# Fitting a minibinder to a minor tail protein

Our target is a minor tail protein from Hyphomicrobiales. The site is a patch of strands and nearby loops, where hydrophobic side chains lie beside arginines.

Here is the target: MGDYWTNPVRHPEDVGVGHIRRTVEWDDAGLVTGIPIGALEAGAIPLRAGVLVQTAFNAGTTNVLVLGSTADDDGLVTSANAAAGALGVKVGTGAQIGIPLAANTVFYAKFTQTGTAASAGKATLWVEYLNKREVEGTAFPAN

And here is our starting binder, with 63 residues and two helices: SPSEAEEPRLERDIAIVRRELRENPDEGDPENQDIRLALRMLEERLREVRAENARERREQQGQ

Here is the predicted structure of the unmutated complex.
Amino acid sequence: MGDYWTNPVRHPEDVGVGHIRRTVEWDDAGLVTGIPIGALEAGAIPLRAGVLVQTAFNAGTTNVLVLGSTADDDGLVTSANAAAGALGVKVGTGAQIGIPLAANTVFYAKFTQTGTAASAGKATLWVEYLNKREVEGTAFPAN
Amino acid sequence: SPSEAEEPRLERDIAIVRRELRENPDEGDPENQDIRLALRMLEERLREVRAENARERREQQGQ
């Protein structure tokens, strides 16, 4: 039995649905090039994703916070979804939402800014997902 | 070469994740668990990329 079939048990409240959640701030090292916030195994399904902007990012012209992978850096939360200069919940509509992952995938948060560099900003990113063990009827490669 | 550019990016990502795990070592914390899985995947990918880059260098030197 492969190791990925025996991956650790999720939180008790993750029965049926799991969550990745990560808070970032404007000055986190690496955020402007993308930082890893979590990962999912092949076959898992990202059901929903989003950003809660808790403190508006304040670069002079544009403030954009995206969530995705190296294959599609805004595959969960796109620039159209998450104008990080405004407070509140931004719901992702990226192309990977609702689509089983073809491969083991690391997810990255990336903040892109123009104008005078930001001196404030705080947001919490999330991904809700079904893992491959909890997805009945999902085509697994091992069949 | 895509694999040559990927190696330093993976090294950077791994360094970020390892620092975060040192600062938050609680294995019961869900954020710790999520990041540990990411680290495992990044380390596996880095091994693959390094092997590919080493093979490419040997092929170039064999000309």
């Amino acid at each position: 039995m492969g190791d990925y079939w025996t991956n650790p048990v999720r939180h008790p409240e993750d029965v049926g649905v799991g969550h990745i959640r990560r808070t970032v701030e404007w000055d986190d090292a690496g955020l402007v090039t993308g930082i890893p916030i979590g990962a999912l195994e092949a076959g898992a399904i990202p059901l929903r994703a989003g950003v809660l902007v808790q403190t508006a990012f304040n670069a002079g012209t544009t403030n954009v916070l995206v969530l995705g992978s190296t294959a599609d850096d805004d595959g969960l939360v796109t620039s159209a979804n998450a104008a990080a200069g405004a407070l509140g919940v931004k719901v992702g509509t990226g192309a990977q939402i609702g689509i089983p992952l073809a491969a083991n995938t690391v997810f990255y948060a990336k903040f892109t800014q123009t104008g005078t560099a930001a001196s404030a900003g705080k947001a919490t990113l999330w991904v809700e997902y079904l893992n491959k063990r909890e997805v009945e009827g999902t085509a697994f490669p091992a069949n | 070469s895509p694999s040559e550019a990927e190696e330093p990016r993976l090294e950077r990502d791994i360094a970020i994740v390892r620092r975060e795990l040192r600062e938050n070592p609680d294995e019961g914390d869900p954020e710790n668990q999520d990041i540990r899985l990411a680290l495992r995947m990044l380390e596996e990918r880095l091994r693959e990329v390094r092997a590919e880059n080493a093979r490419e260098r040997r092929e170039q030197q064999g000309q």

Every structure and binding outcome here is a prediction, untested by experiment. We compare each mutant with the best design so far, the parent sequence.

## The binding faces of the two helices

We begin with E31F+L37I+R40Y, on helix 2. Binder Glu31 touches target Arg21, Leu37 touches target Ala39, and Arg40 has no steady partner. Versus the parent sequence, this mutant is predicted to be the weaker binder. It cannot be placed reliably, though removing an acid beside an arginine may contribute.

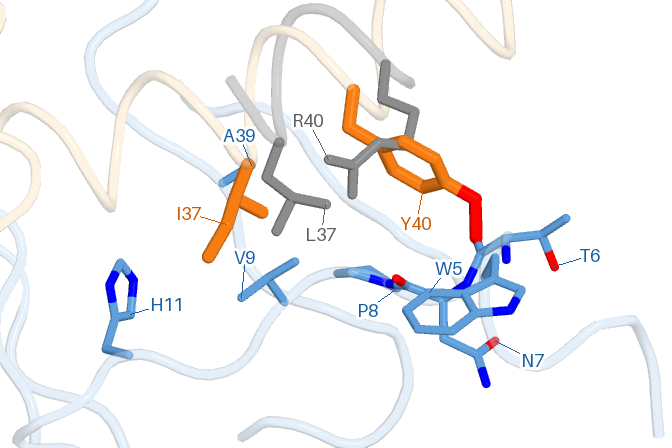
L37I and R40Y, old side chains gray and new ones orange, with target residues including Asn7 and Ala39 in blue. Each close-up shows one of several predicted models, with close polar atoms joined by dashes; the discussion ignores those that don't recur across predictions.

In R9A+E20D+A38G, binder Arg9 starts out grazing target Thr70, Glu20 forms a salt bridge with target Arg22, and Ala38 rests on target Gly38 and Val106. Predicted binding drops sharply. No convincing pose emerges; glycine may loosen the helix, but we cannot separate the mutations.

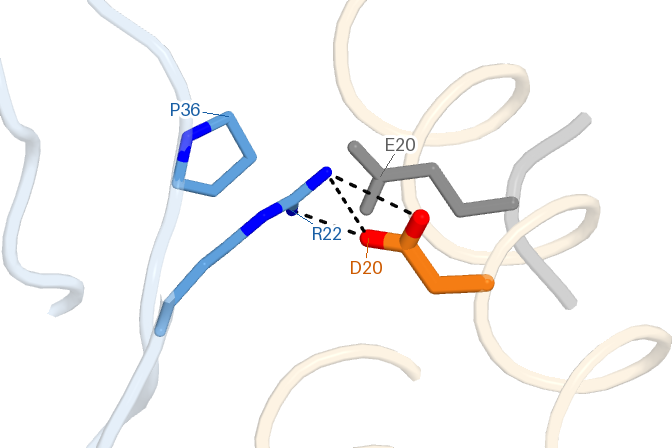
E20D with target Arg22 and Pro36.

Next is D13W+D34L+M41L. Binder Asp13 touches target Pro36 and hydrogen-bonds to Tyr108, Asp34 meets target Ile20, and Met41 spans target Ala39, Glu41, Asn104 and Val106. The combination makes for a far worse predicted binder. Its placement is uncertain, perhaps because larger, greasy side chains fit poorly where the aspartates sat.

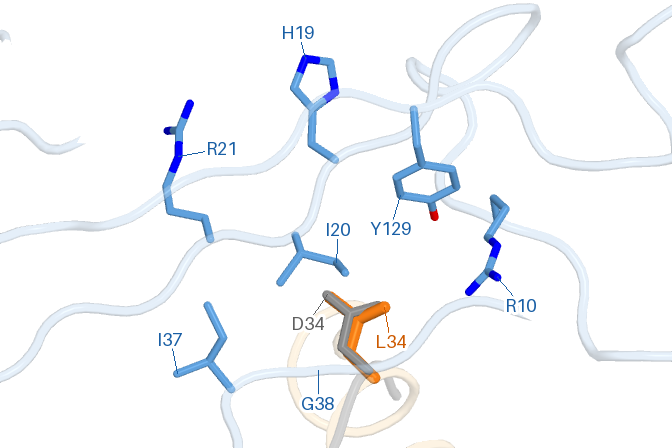
D34L, laid onto the parent's pose, with target His19, Ile20 and Arg21.

L37M changes the binder leucine lying against target Ala39. Versus the parent sequence, this mutant is predicted to be the stronger binder, and we carry it forward. Met37 still touches Ala39, while binder Glu31 gains a hydrogen bond to the target's Thr23 backbone and Met41 reaches target Leu40. Binder Ile35 and Ala38 lose target Ile37 and Val106, respectively. Flexible methionine may let the helix settle differently.

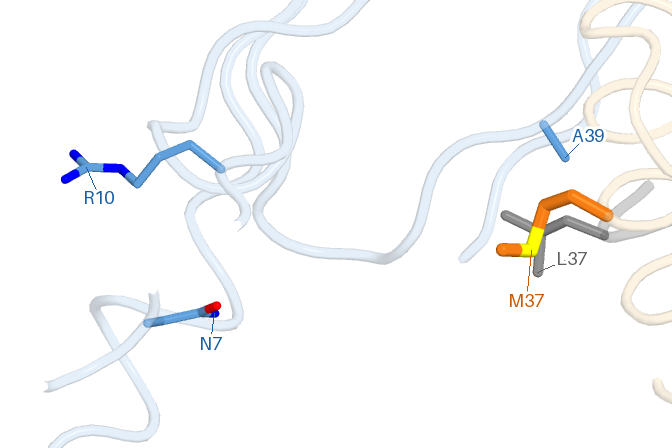
L37M with target Asn7, Arg10 and Ala39.

D13N+E20Q+M41L alters the binder acids paired with target Tyr108 and Arg22, plus the methionine over target Ala39. Modelled binding falls steeply. We have no trustworthy pose, but neutral glutamine cannot keep the salt bridge, which is one possible cost.

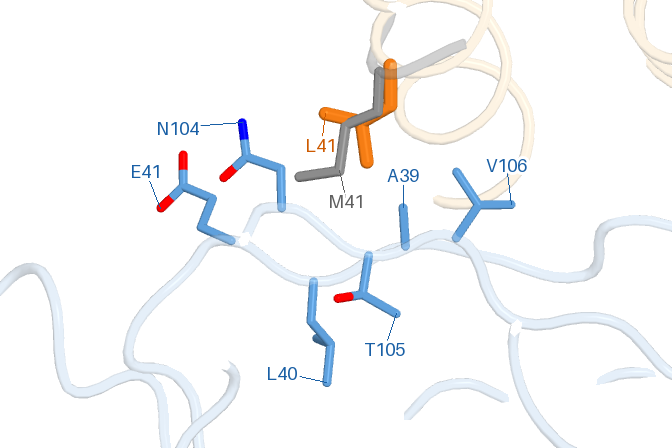
M41L, laid onto the parent's pose, with target Ala39, Glu41, Asn104 and Val106.

## Along helix 1

I16L reshapes a binder side chain that leans on target Ile35. It makes for an essentially unchanged binder in the prediction, so we keep isoleucine. Leu16 meets target Ala29 instead; binder Ile35 regains target Ile37, while binder Glu31 loses its backbone hydrogen bond. These trades may cancel.

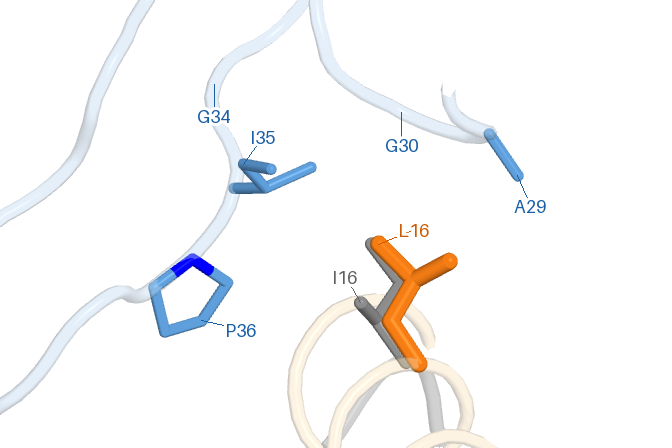
I16L with target Ala29, Ile35 and Pro36.

Now take E20D alone, shortening the acid paired with target Arg22. Versus the parent sequence, this is expected to be the stronger binder, and we keep it. Asp20 holds the salt bridge, and binder Glu31 switches from the target's Thr23 backbone to Arg22 as well. Binder Ile35 and Leu42 pick up target Ile37 and Pro36. The shorter acid may draw the surfaces together, which points suspicion at its companions in the earlier triple mutant.

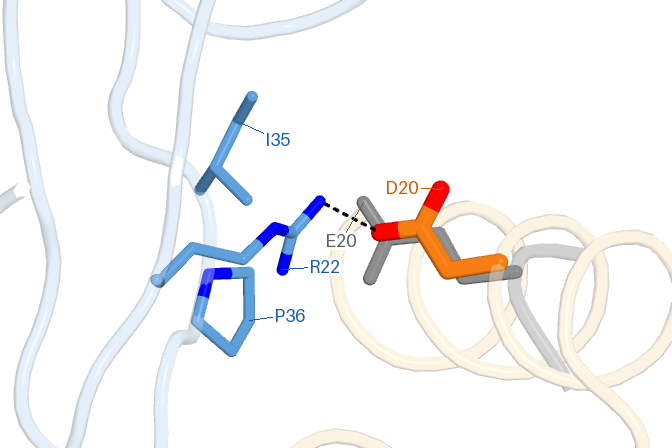
E20D with target Arg22, Ile35 and Pro36.

P2A replaces a proline at the binder's tip that has no lasting target contact. Predicted binding holds steady, and the parent sequence stays. Ala2 is equally uninvolved; binder Glu31 and Asp34 gain hydrogen bonds to the target backbone, without evident benefit.

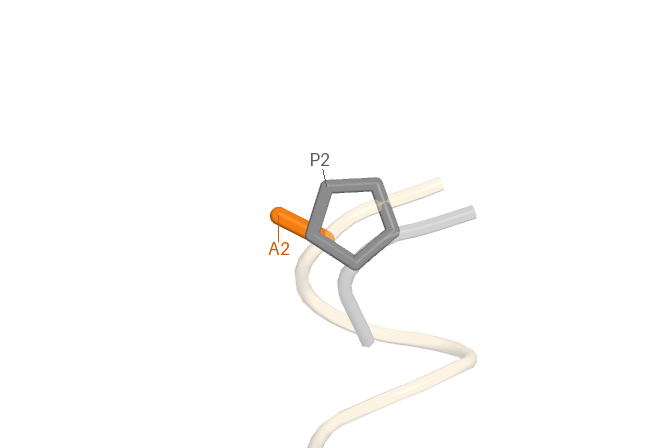
P2A, with no target residue near enough to draw.

## Helix 2 and the target's strands

D34L, now by itself, replaces the binder aspartate against target Ile20. It makes for a much worse predicted binder. No dependable pose remains. Although Ile20 is hydrophobic, this spot may be too tight for leucine, or the nearby backbone may need a polar partner.

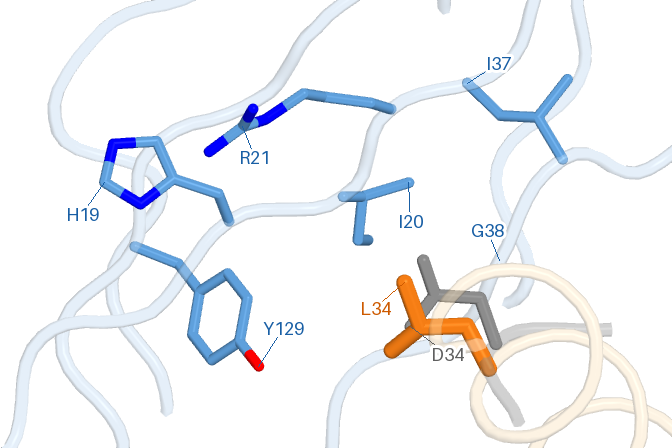
D34L with target Ile20, Arg21 and Tyr129.

D34S+E44R+Q60G changes that same aspartate, along with binder Glu44, which brushes target Asn104, and Gln60, which has no steady partner. This mutant is modelled as the stronger binder, and becomes the parent sequence. Ser34 stays on target Ile20 and hydrogen-bonds to the Arg21 backbone, while Arg44 only skims the target. Binder Pro30 and Glu31 settle against Arg21, although Glu31 gives up its salt bridge and Met37 leaves target Ala39. Small, polar serine is a plausible explanation, but no mutant isolates it.

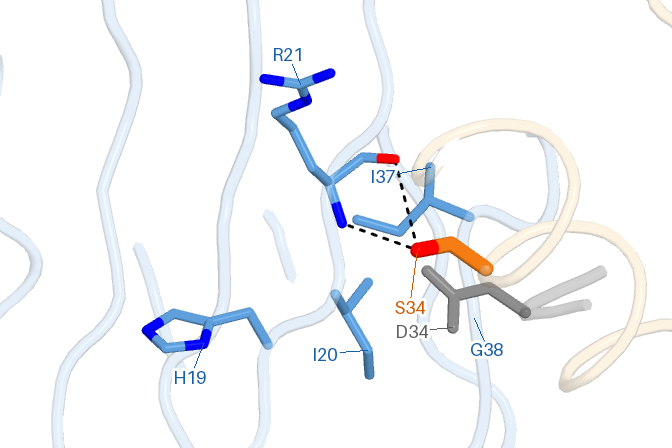
D34S with target His19, Ile20 and Arg21.

E59N sits far along helix 2, where the glutamate makes no regular target contact. Modelled binding stays level, so we leave it behind. Asparagine finds no partner either, presumably being too distant.

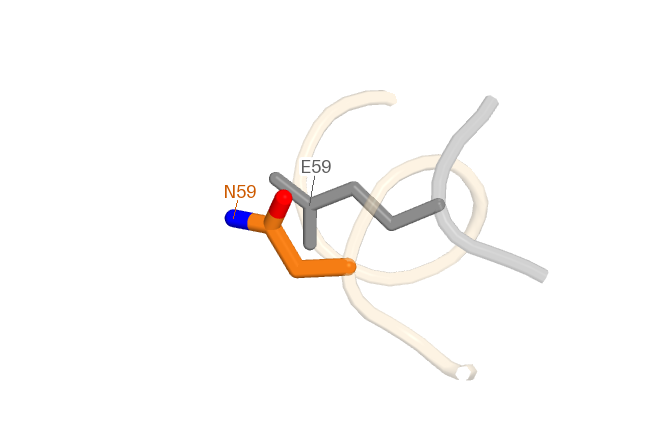
E59N, with no target residue in drawing range.

## The arginine patch and the periphery

Consider R12S+R19Y+E31R. Binder Arg12 and Arg19 graze target Thr33 and Ala29, while Glu31 lies against target Arg21 and Arg22 and hydrogen-bonds to Thr23. These mutations make for a far worse binder, by prediction. The pose shifts: Ser12 and Tyr19 have no steady partners, Arg31 only brushes target His19, and Ser34 trades the target's Arg21 backbone for that of Ala39. Repulsion between Arg31 and the target's arginines is a reasonable guess.

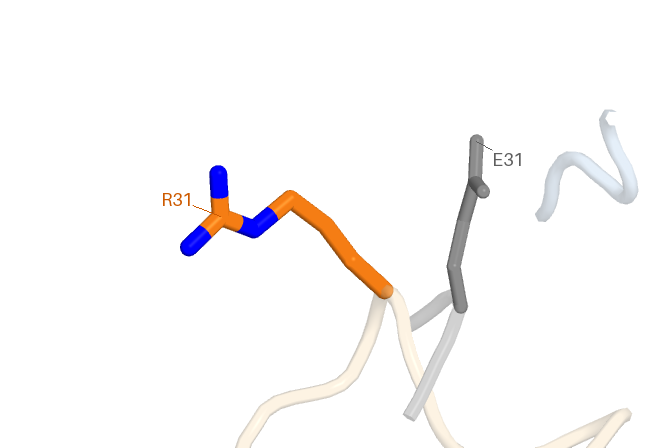
E31R, with the old binder laid onto the new pose and no target residue close enough to show.

P2A+E27P+G62S changes both ends of the binder and its loop, none in steady contact with the target. The mutant is expected to be as good a binder as the parent sequence, which we retain. Binder Ala38 gains target Pro36, but the new residues remain unengaged, likely explaining the tie.

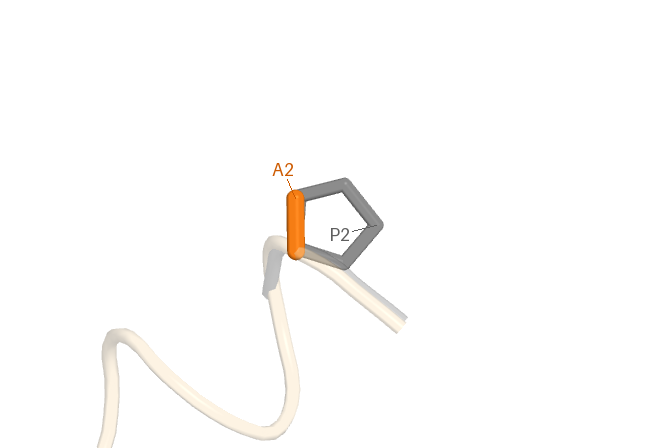
P2A, without any target residue near enough to appear.

P8R replaces a helix 1 proline that also lacks a steady partner. Computed binding hardly moves, and the proline stays. Arg8 makes no lasting contact, so its charge seems immaterial here.

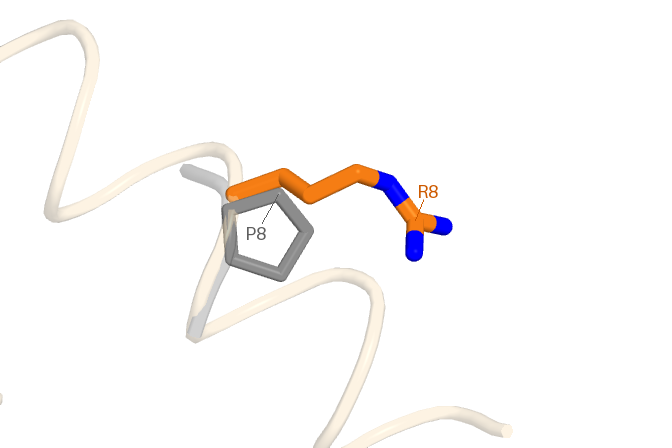
P8R, with no target residue close enough to draw.

## Side-chain packing along helix 2

I35T puts a smaller, polar residue where binder Ile35 rests against target Arg22. It makes for a far poorer predicted binder. Thr35 scarcely reaches target Ile37, binder Glu31 loses target Arg22 and the Thr23 backbone, and binder Arg19 ends up near the like-charged Arg22. Isoleucine's bulk may support the polar network around that arginine.

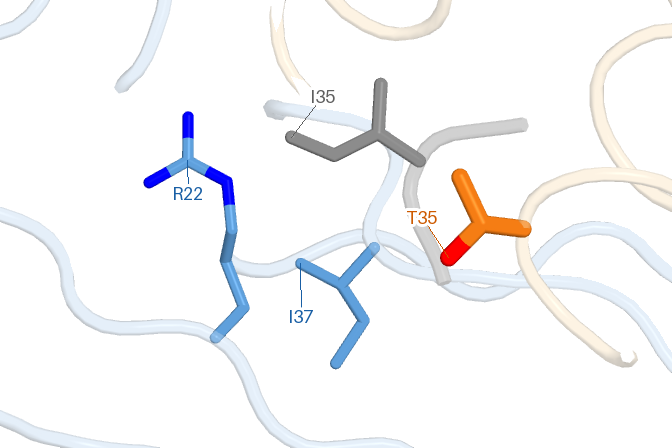
I35T with target Arg22 and Ile37.

Then comes M37W+M41L+R44E. Binder Met37 now lies on target Ile20 and Tyr129, Met41 covers target Ala39, Glu41, Asn104 and Val106, and Arg44 skims target Glu41 and Asn104. Against the parent sequence, this mutant is predicted to be much weaker. Trp37 only grazes the target, Leu41 keeps just Ala39 and Asn104, Glu44 has no steady contact, and Ser34 loses its hydrogen bond. Methionines may follow this surface better, though the charge reversal could also matter.

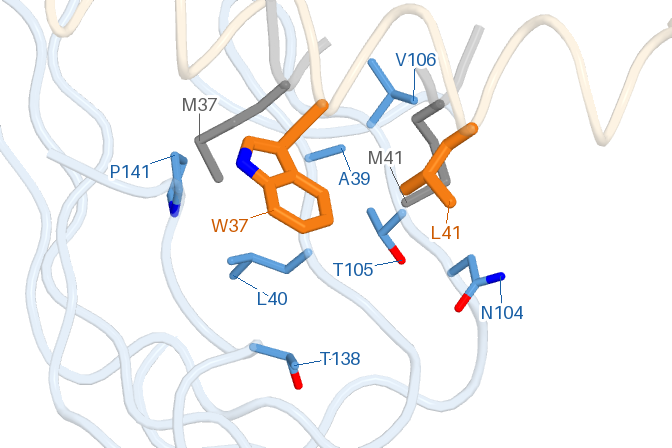
M41L and M37W with target Ala39, Asn104 and Val106.

E52I swaps a binder glutamate without a regular target partner for a hydrophobic residue. Predicted binding holds, and we keep the parent sequence. Ile52 apparently has nothing on the target to bury itself against.

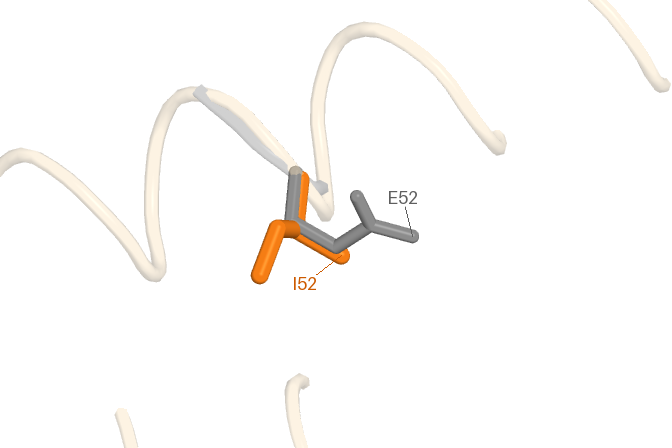
E52I, with no target residue near enough to show.

S34P replaces the binder serine that touches target Ile20 and bonds to the Arg21 backbone. It makes for a worse predicted binder. Pro34 keeps Ile20 and gains a backbone hydrogen bond with target Ala39, but binder Pro30 and Glu31 come off target Arg21. Losing the hydroxyl, or constraining the helix, may be responsible.

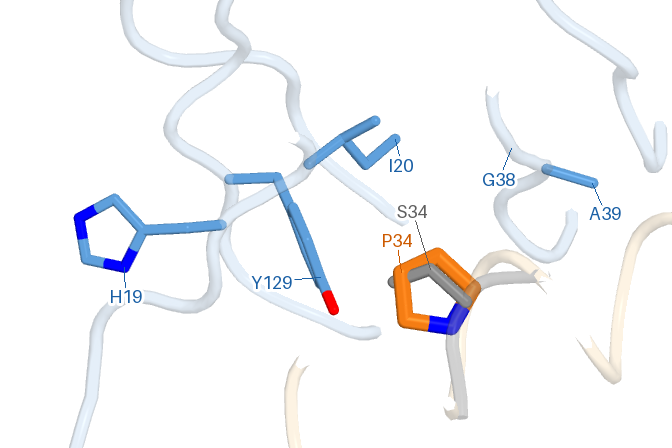
S34P, with the old binder laid onto the new pose, beside target Ile20, Ala39 and Tyr129.

## The whole interface

Our best design carries E20D+D34S+L37M+E44R+Q60G. It has a confidently modelled interface and is predicted to bind far better than the start.

Its sequence is: SPSEAEEPRLERDIAIVRRDLRENPDEGDPENQSIRMALRMLERRLREVRAENARERREGQGQ

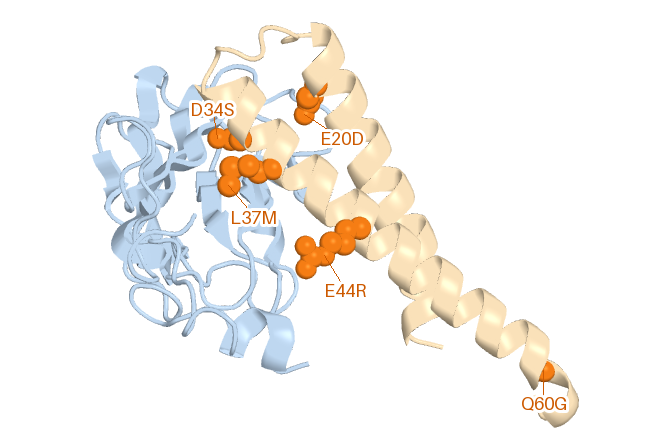
The final complex, target pale blue and binder pale orange, with side chains that differ from the start as orange spheres.

So what does this target want? On helix 1, the predictions favor a short acid at position 20 facing target Arg22, with binder Asp13 bonded to target Tyr108 and Val17 on target Pro36. On helix 2, they favor hydrophobic bulk at 35 against target Arg22, and flexible methionine at 37 over target Ile20 and Tyr129. With less certainty, since these mutations came in groups, they favor glutamate at 31 beside target Thr23, serine at 34 against the target backbone, and methionine at 41 across target Ala39 and Val106.

They argue against leucine or proline at binder position 34, threonine at 35 and, tentatively, positive charge at 31. Changes confined to the binder's periphery make little predicted difference.